Side-chain changes in a minibinder against a Faecalibacterium XRE family transcriptional regulator

The target is an XRE family transcriptional regulator from Faecalibacterium, modelled with this sequence: MDFPTKIKMAEAVAKVKEAELARRMDTTPQAFNQRMKTGKFKYEELEQMAQAMGAELVVNFRFPDGTEV

The starting minibinder has 79 residues: GSVSSALIRALAEAAIRSGEVQLRLEFNFPGTGISITEYVSMSKDAARDAIRDILDALKDSPADRERRAQLEALLKALQ

In silico complex, binder last:
Amino acid sequence: MDFPTKIKMAEAVAKVKEAELARRMDTTPQAFNQRMKTGKFKYEELEQMAQAMGAELVVNFRFPDGTEV
Amino acid sequence: GSVSSALIRALAEAAIRSGEVQLRLEFNFPGTGISITEYVSMSKDAARDAIRDILDALKDSPADRERRAQLEALLKALQ
């Protein structure tokens, strides 16, 4: 499952339509849709997105032995 | 933090031998018990870039200072 699909799932949980999420991200629905096609977001953009959906962003690095930092 | 710098270094060295690190991204919805989680496999170099991106966004709260120290140690270990 790709990351844009996970964002759409988060939108559904938040009950925030994608066009409204785009507005909360200070961009147009069209521009946001293009970003969703690439799936490449910087950390600050992911934080803004989480806040716009009422979510908390958690980011960790996982190593082959299963340990996370 | 909860994980020492020496442990972080040892783990990063093991990951260097495998040549792959995973990034766990989670949207956690407080009060609902719902989380949306994604794992992104990345090269050592991409992981270093992601760590720098996070470091640039951190502020100066006590929690952020602890996280900065952890990430700086990890960044050095991934060289």

All structures and binding effects are predicted by computation, and none is measured experimentally.

The first candidate changes binder Val3 to Pro and is predicted to be neutral. In this N-terminal loop, valine has no stable contact with the target, and proline only grazes target Val69. So marginal a contact probably adds little, and the starting design remains the running best.

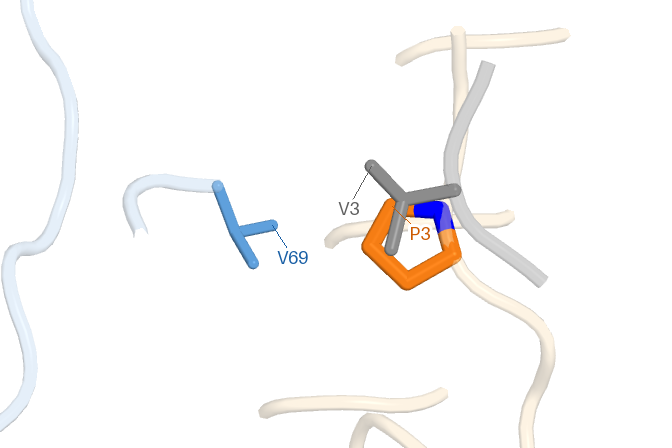
Binder Val3 to Pro beside target Val69, with the old side chain in gray, the new one in orange and target residues in blue. Here and below, any dashes link polar atoms that lie close in one sampled model; a bond that most other predictions lack is treated as absent in the text.

Changing Glu26 to Gln in the binder's first strand is predicted to be tolerated. The backbone hydrogen bond with target Val58 persists, although packing against that valine is lost, as is the contact of binder Ile36 with target Val13. Backbone pairing, which either residue can supply, may matter more here than charge. The change is not kept.

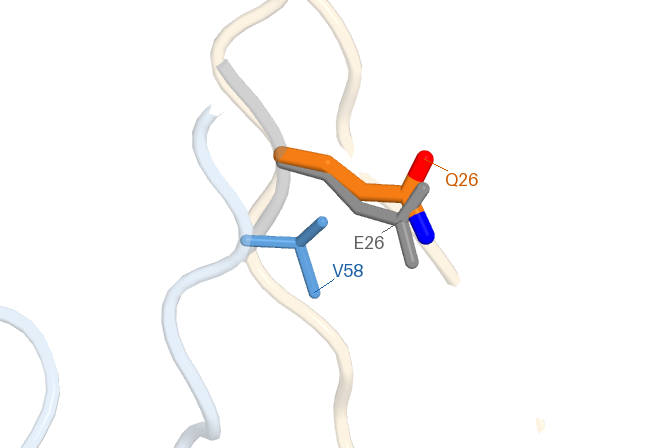
Binder Glu26 to Gln, with target Val58.

The next candidate combines Phe29 to Leu with Ile34 to Phe, and it is inferior to the running best by the score. On the first strand, Leu29 retains target Ala10, Val13, Ala14 and Ala55 but no longer reaches Met53. On the second, Phe34 extends from target Val13 to Met9 and Ala10, while binder Leu25, Phe27 and Ile36 lose some packing. Relocating the aromatic ring may disturb this hydrophobic cluster, though neither change is tested alone.

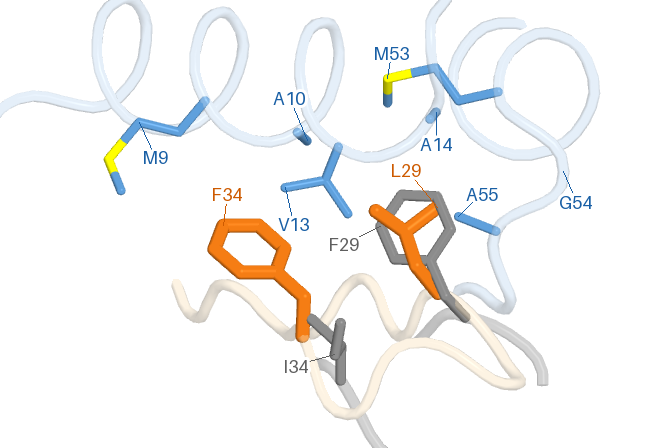
Binder Phe29 to Leu and Ile34 to Phe, among target residues including Met9, Ala10, Val13 and Met53.

Ala12 to Val, in the binder's first helix, is predicted to be harmless. The larger side chain turns a glancing contact with target Phe63 into packing, but this brings no apparent advantage, and alanine stays.

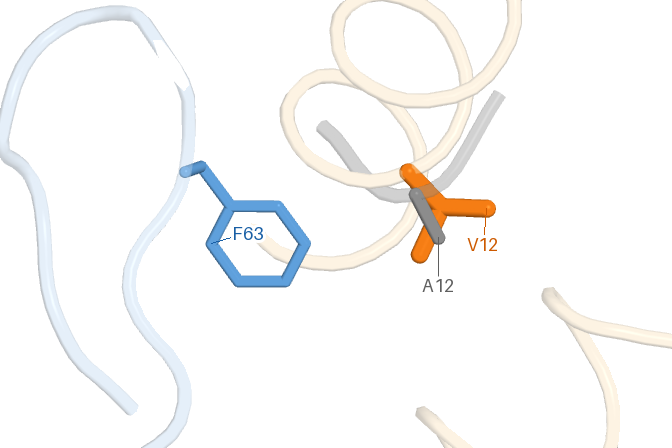
Binder Ala12 to Val, next to target Phe63.

For Thr37 to Val, on the binder's second strand, the predicted effect is neutral. This position bonds to target Lys6 through its backbone, so the hydrogen bond survives removal of the hydroxyl group. Binder Arg24 and Asp53 stop packing against target Glu68 and Lys42, respectively, at no evident cost. The running best is unchanged.

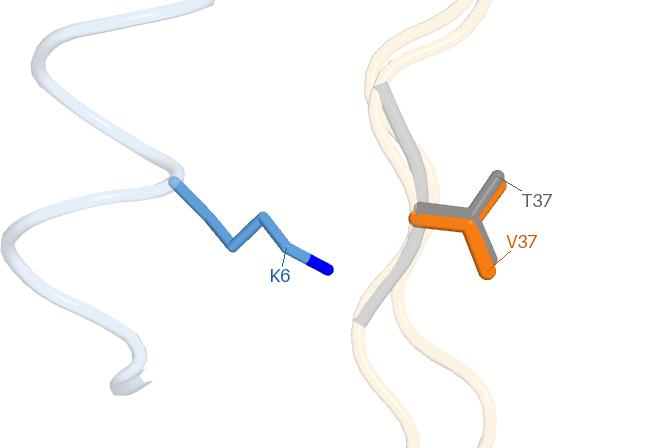
Binder Thr37 to Val, with target Lys6.

Changing binder Phe27 to His is predicted to be strongly deleterious. From the first strand, phenylalanine fits among target Phe3, Ala10, Ala50, Met53, Ala55 and Leu57. With histidine the complex cannot be modelled reliably, so its contacts are unknown. A smaller, polar ring is probably ill suited to a pocket whose side chains offer its nitrogens no good hydrogen-bonding partner.

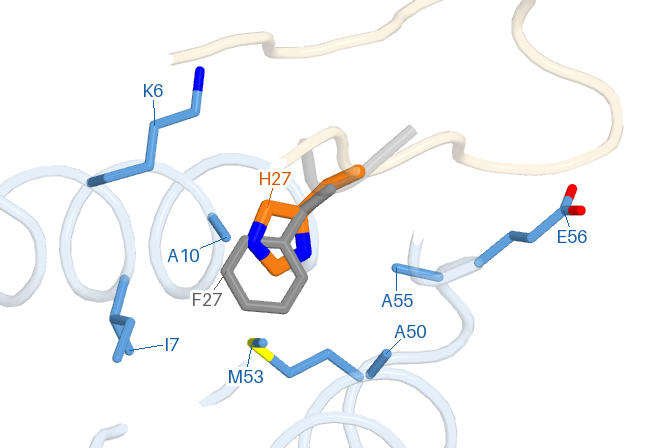
Binder Phe27 to His, among target residues including Ala10, Ala50, Met53 and Ala55.

Glu38 to His, on the binder's second strand, is expected to help, and this candidate becomes the running best. Glutamate lies against target Phe3 and Lys6 and forms a salt bridge with the lysine. Histidine gives up the bridge, keeps both packing contacts and adds target Asp2. Elsewhere, binder Phe27 gains target Met49 and binder Tyr39 leaves target Arg62. The ring may cover this surface better, and removing a negative charge near target Asp2 may also contribute.

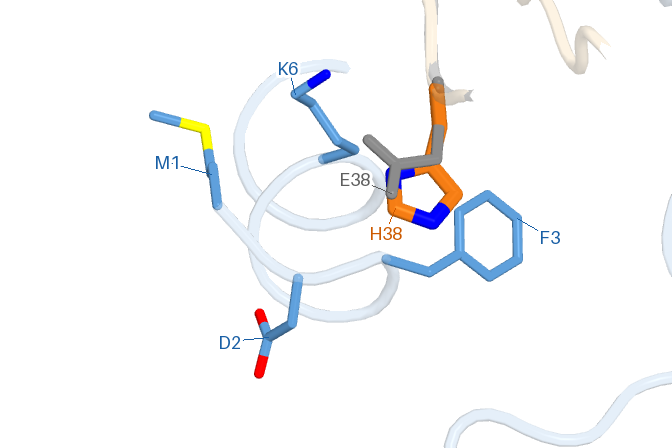
Binder Glu38 to His, with target Met1, Asp2, Phe3 and Lys6.

With His38 in place, Ile54 to Asn in the binder's second helix is predicted to be harmful. Isoleucine contacts target Tyr43 and Phe61, whereas asparagine contacts Tyr43 and Val59. Binder Val21 also loses target Phe61, and binder Asp53 loses its hydrogen bond to the target Tyr43 backbone. A polar amide probably suits these aromatic rings poorly, and new contacts along the binder's first strand do not make up for it.

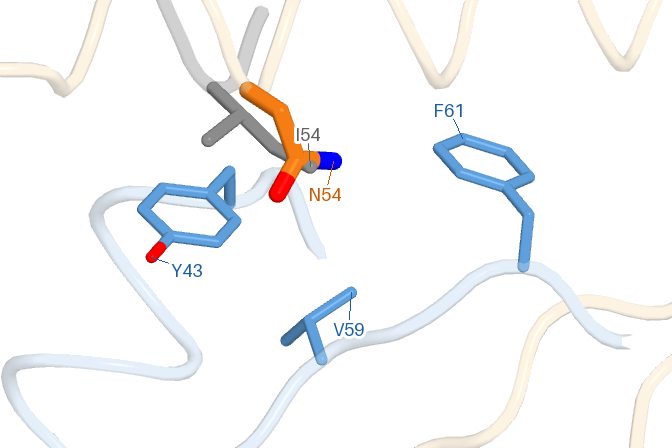
Binder Ile54 to Asn, with target Tyr43, Val59 and Phe61.

A candidate carrying Ala15 to Val, Pro30 to Arg, Ile51 to Leu and Glu66 to Ala is superior by the score. In the loop after the first strand, Pro30 only skims target Gly54, Ala55 and Glu56, while arginine forms a salt bridge with that glutamate. The helical positions 15 and 51 keep their respective target partners, Phe63 and Phe61, and position 66 has no lasting target contact in either form. Binder Leu25 gains target Leu46, while binder Leu71 loses target Phe61. The salt bridge is a plausible contributor, but its effect cannot be separated from the rest. All four changes enter the running best.

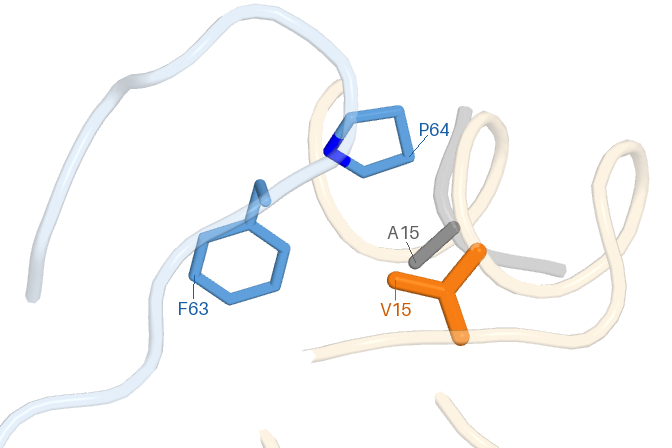
Binder Ala15 to Val, with target Phe63 and Pro64.

Asp56 to Arg, in the binder's second helix, is expected to make little difference. Neither side chain engages the target consistently, which probably explains why even a charge reversal is tolerated. Aspartate is retained.

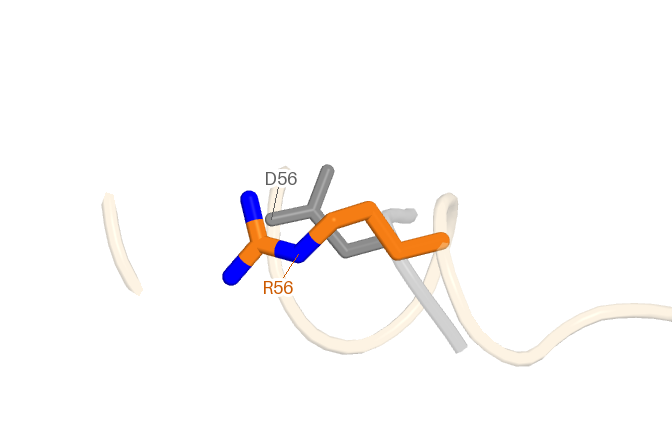
Binder Asp56 to Arg, with no target residue near enough to be drawn.

Together, Val15 to Ala, Arg24 to Lys, Thr37 to Val and Ser41 to Pro are expected to hurt. Ala15 still touches target Phe63, Lys24 preserves the backbone pairing with target Asn60 and the salt bridge with target Glu68, and Val37 still bonds to target Lys6. Position 41 makes no regular target contact before or after. Although binder Ala14 loses target Pro64, the contacts do not clearly explain the result. Proline might strain the second strand, but that change is not isolated.

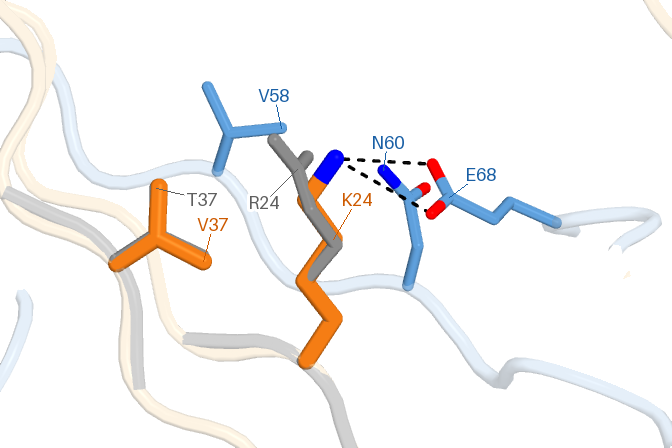
Binder Arg24 to Lys and Thr37 to Val, with target Val58, Asn60 and Glu68.

The combination of Val21 to Gln, Arg30 to Tyr, Ile36 to Met and Arg67 to Tyr is predicted to be severely damaging, and it yields no trustworthy model of the complex. In the running best, Val21 lies against target Phe61 and Phe63, Arg30 pairs with target Glu56, and Ile36 covers target Lys6, Met9 and Ala10. Arg67 forms hydrogen bonds with target Asn60 and the target Val59 backbone. With so many sites altered at once, the loss cannot be assigned to any one of them.

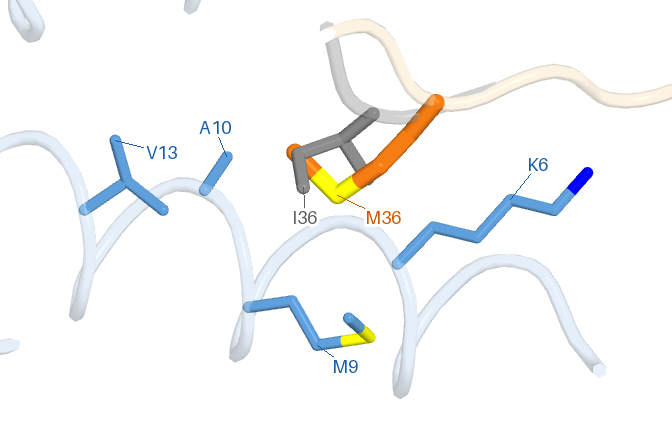
Binder Ile36 to Met, with target Lys6, Met9, Ala10 and Val13.

Pairing Ala14 to Ile with Tyr39 to Pro gives a candidate that is far inferior by the score. Position 14, in the first helix, contacts target Pro64 either way. Tyr39 packs against target Arg62 and forms a hydrogen bond with target Glu68, whereas proline does neither and merely brushes target Lys6. Binder Arg24 also ends up close to the similarly charged target Arg62. Proline, which lacks a backbone NH and fits strands poorly, is the likelier cause, though the two changes are only tested together.

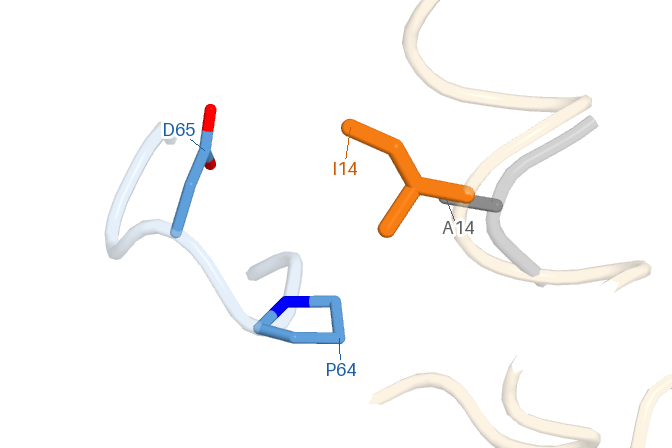
Binder Ala14 to Ile, with target Pro64 and Asp65.

On its own, Arg24 to Leu in the binder's first strand is predicted to be very harmful. Leucine keeps the backbone hydrogen bond and the packing with target Asn60, but it cannot form the salt bridge with target Glu68. A new contact between binder Ser18 and target Pro64 does not compensate. The positive charge therefore appears to be an important part of what this position supplies.

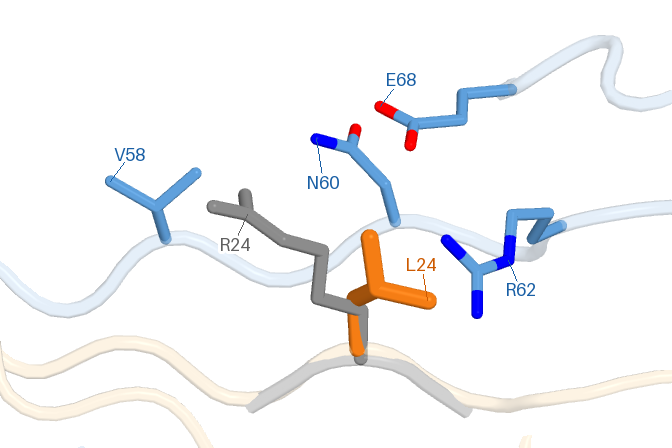
Binder Arg24 to Leu, with target Val58, Asn60, Arg62 and Glu68.

Glu26 to Tyr, Asn28 to Ile, Phe29 to Trp and Leu74 to Ile are jointly expected to hurt a great deal. Positions 26 and 28 keep their backbone bonds to target Val58 and Glu56, and Ile28 adds packing against that valine. Trp29 bonds to the backbone of target Met53 but no longer packs against it or Gly54, and binder Phe27 loses target Ala10 and Met49. In the third helix, position 74 exchanges target Phe61 and Phe63 for Val69. Crowding by tryptophan and the lost phenylalanine contacts are both possible causes.

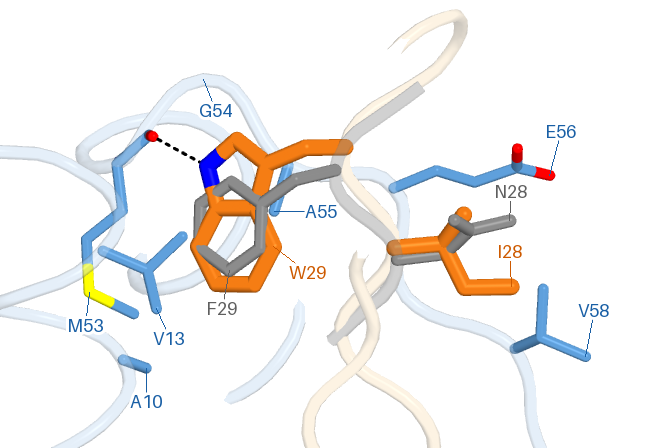
Binder Phe29 to Trp and Asn28 to Ile, among target residues including Ala10, Val13, Met53, Glu56 and Val58.

Changing Arg67 to Asn in the binder's third helix is predicted to be highly deleterious. Arginine forms hydrogen bonds with the target Val59 backbone and with target Asn60, while asparagine holds no persistent contact. It is polar too, but probably too short to span the gap. Added hydrogen bonds from binder Gln22 and Arg24 to target Arg62 and Asn60 do not offset the loss.

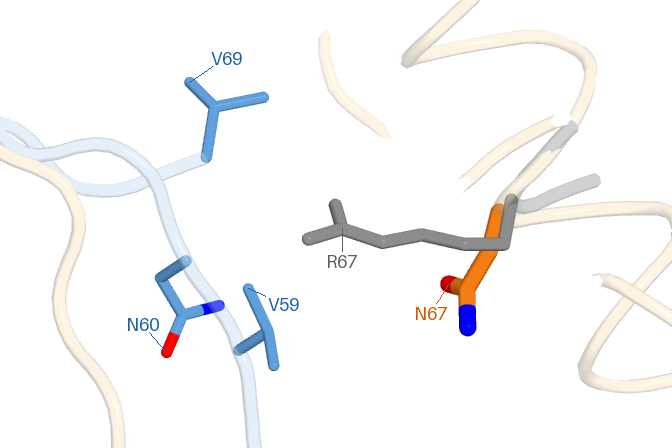
Binder Arg67 to Asn, with target Val59, Asn60 and Val69.

By the score, the candidate with Leu23 to Ile and Leu74 to Val is greatly inferior to the running best. On the first strand, position 23 keeps target Phe61 but loses Val59, and position 74 again moves from target Phe61 and Phe63 to Val69. Binder Asp53 also loses its packing with target Lys42 and its bond to the target Tyr43 backbone. Both replacements are hydrophobic but branch closer to the backbone than leucine, which suggests that shape matters at one or both sites.

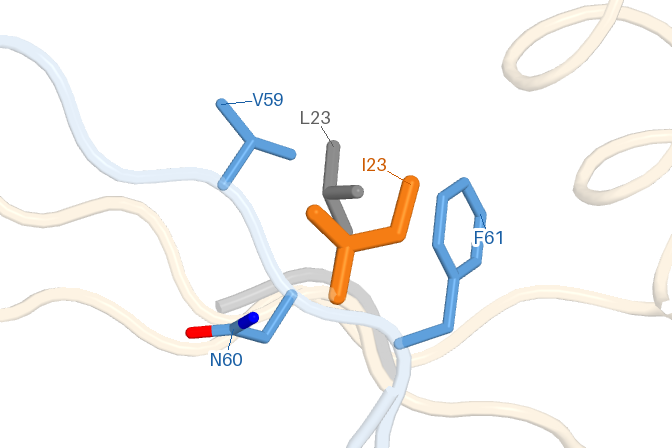
Binder Leu23 to Ile, with target Val59, Asn60 and Phe61.

Glu20 to Trp together with Ala57 to Gly is predicted to be beneficial, and both changes are kept. In the loop before the first strand, glutamate hardly reaches target Pro64, whereas tryptophan packs against it. In the second helix, glycine gives up most of alanine's contact with target Tyr43 and Glu44, but binder Leu58 now meets that tyrosine. Binder Arg67 also regains a hydrogen bond to the target Val69 backbone. The benefit may come from an aromatic ring resting on proline, from local repacking allowed by glycine, or from both.

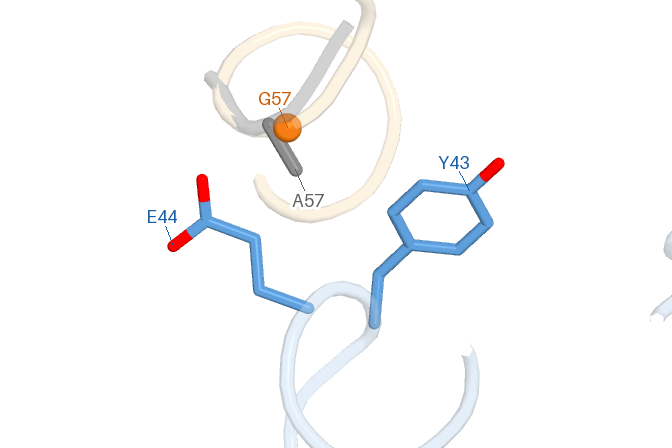
Binder Ala57 to Gly, with target Tyr43 and Glu44.

This last candidate is the best overall. It is far superior to the starting design by the score, and its interface is predicted with confidence. It carries Ala15 to Val, Glu20 to Trp, Pro30 to Arg, Glu38 to His, Ile51 to Leu, Ala57 to Gly and Glu66 to Ala.

Its sequence is: GSVSSALIRALAEAVIRSGWVQLRLEFNFRGTGISITHYVSMSKDAARDALRDILDGLKDSPADRARRAQLEALLKALQ

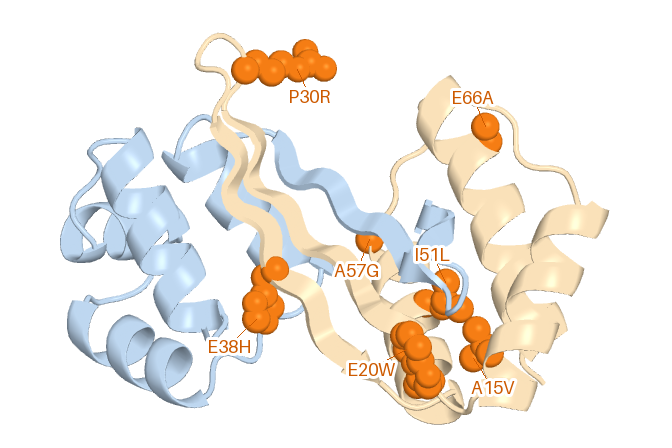
The final complex, with the target in pale blue, the binder in pale orange and the side chains that differ from the start as orange spheres.

For this target, the predictions favor a binder strand whose positions 22, 24, 26 and 28 pair through the backbone with target Arg62, Asn60, Val58 and Glu56, with hydrophobic side chains in between. Phenylalanine is favored at binder position 27, in the nonpolar pocket around target Ala10 and Met53, and probably at 29 as well. Target Phe61 and Phe63 are covered by aliphatic binder residues, including Ile54 and, on evidence from combined changes only, leucines at 23 and 74.

Around this core, the predictions favor a positive charge at binder position 24 opposite target Glu68, a long hydrogen-bond donor such as arginine at 67, and histidine over glutamate at 38. Binder Arg30 near target Glu56 and binder Trp20 on target Pro64 belong to favorable combinations, though their individual worth is unresolved. The predictions disfavor the polar replacements tried at 27 and 54, an uncharged residue at 24 and a short one at 67. Less certainly, they argue against proline in the second strand, resizing Phe29, and isoleucine or valine at 74.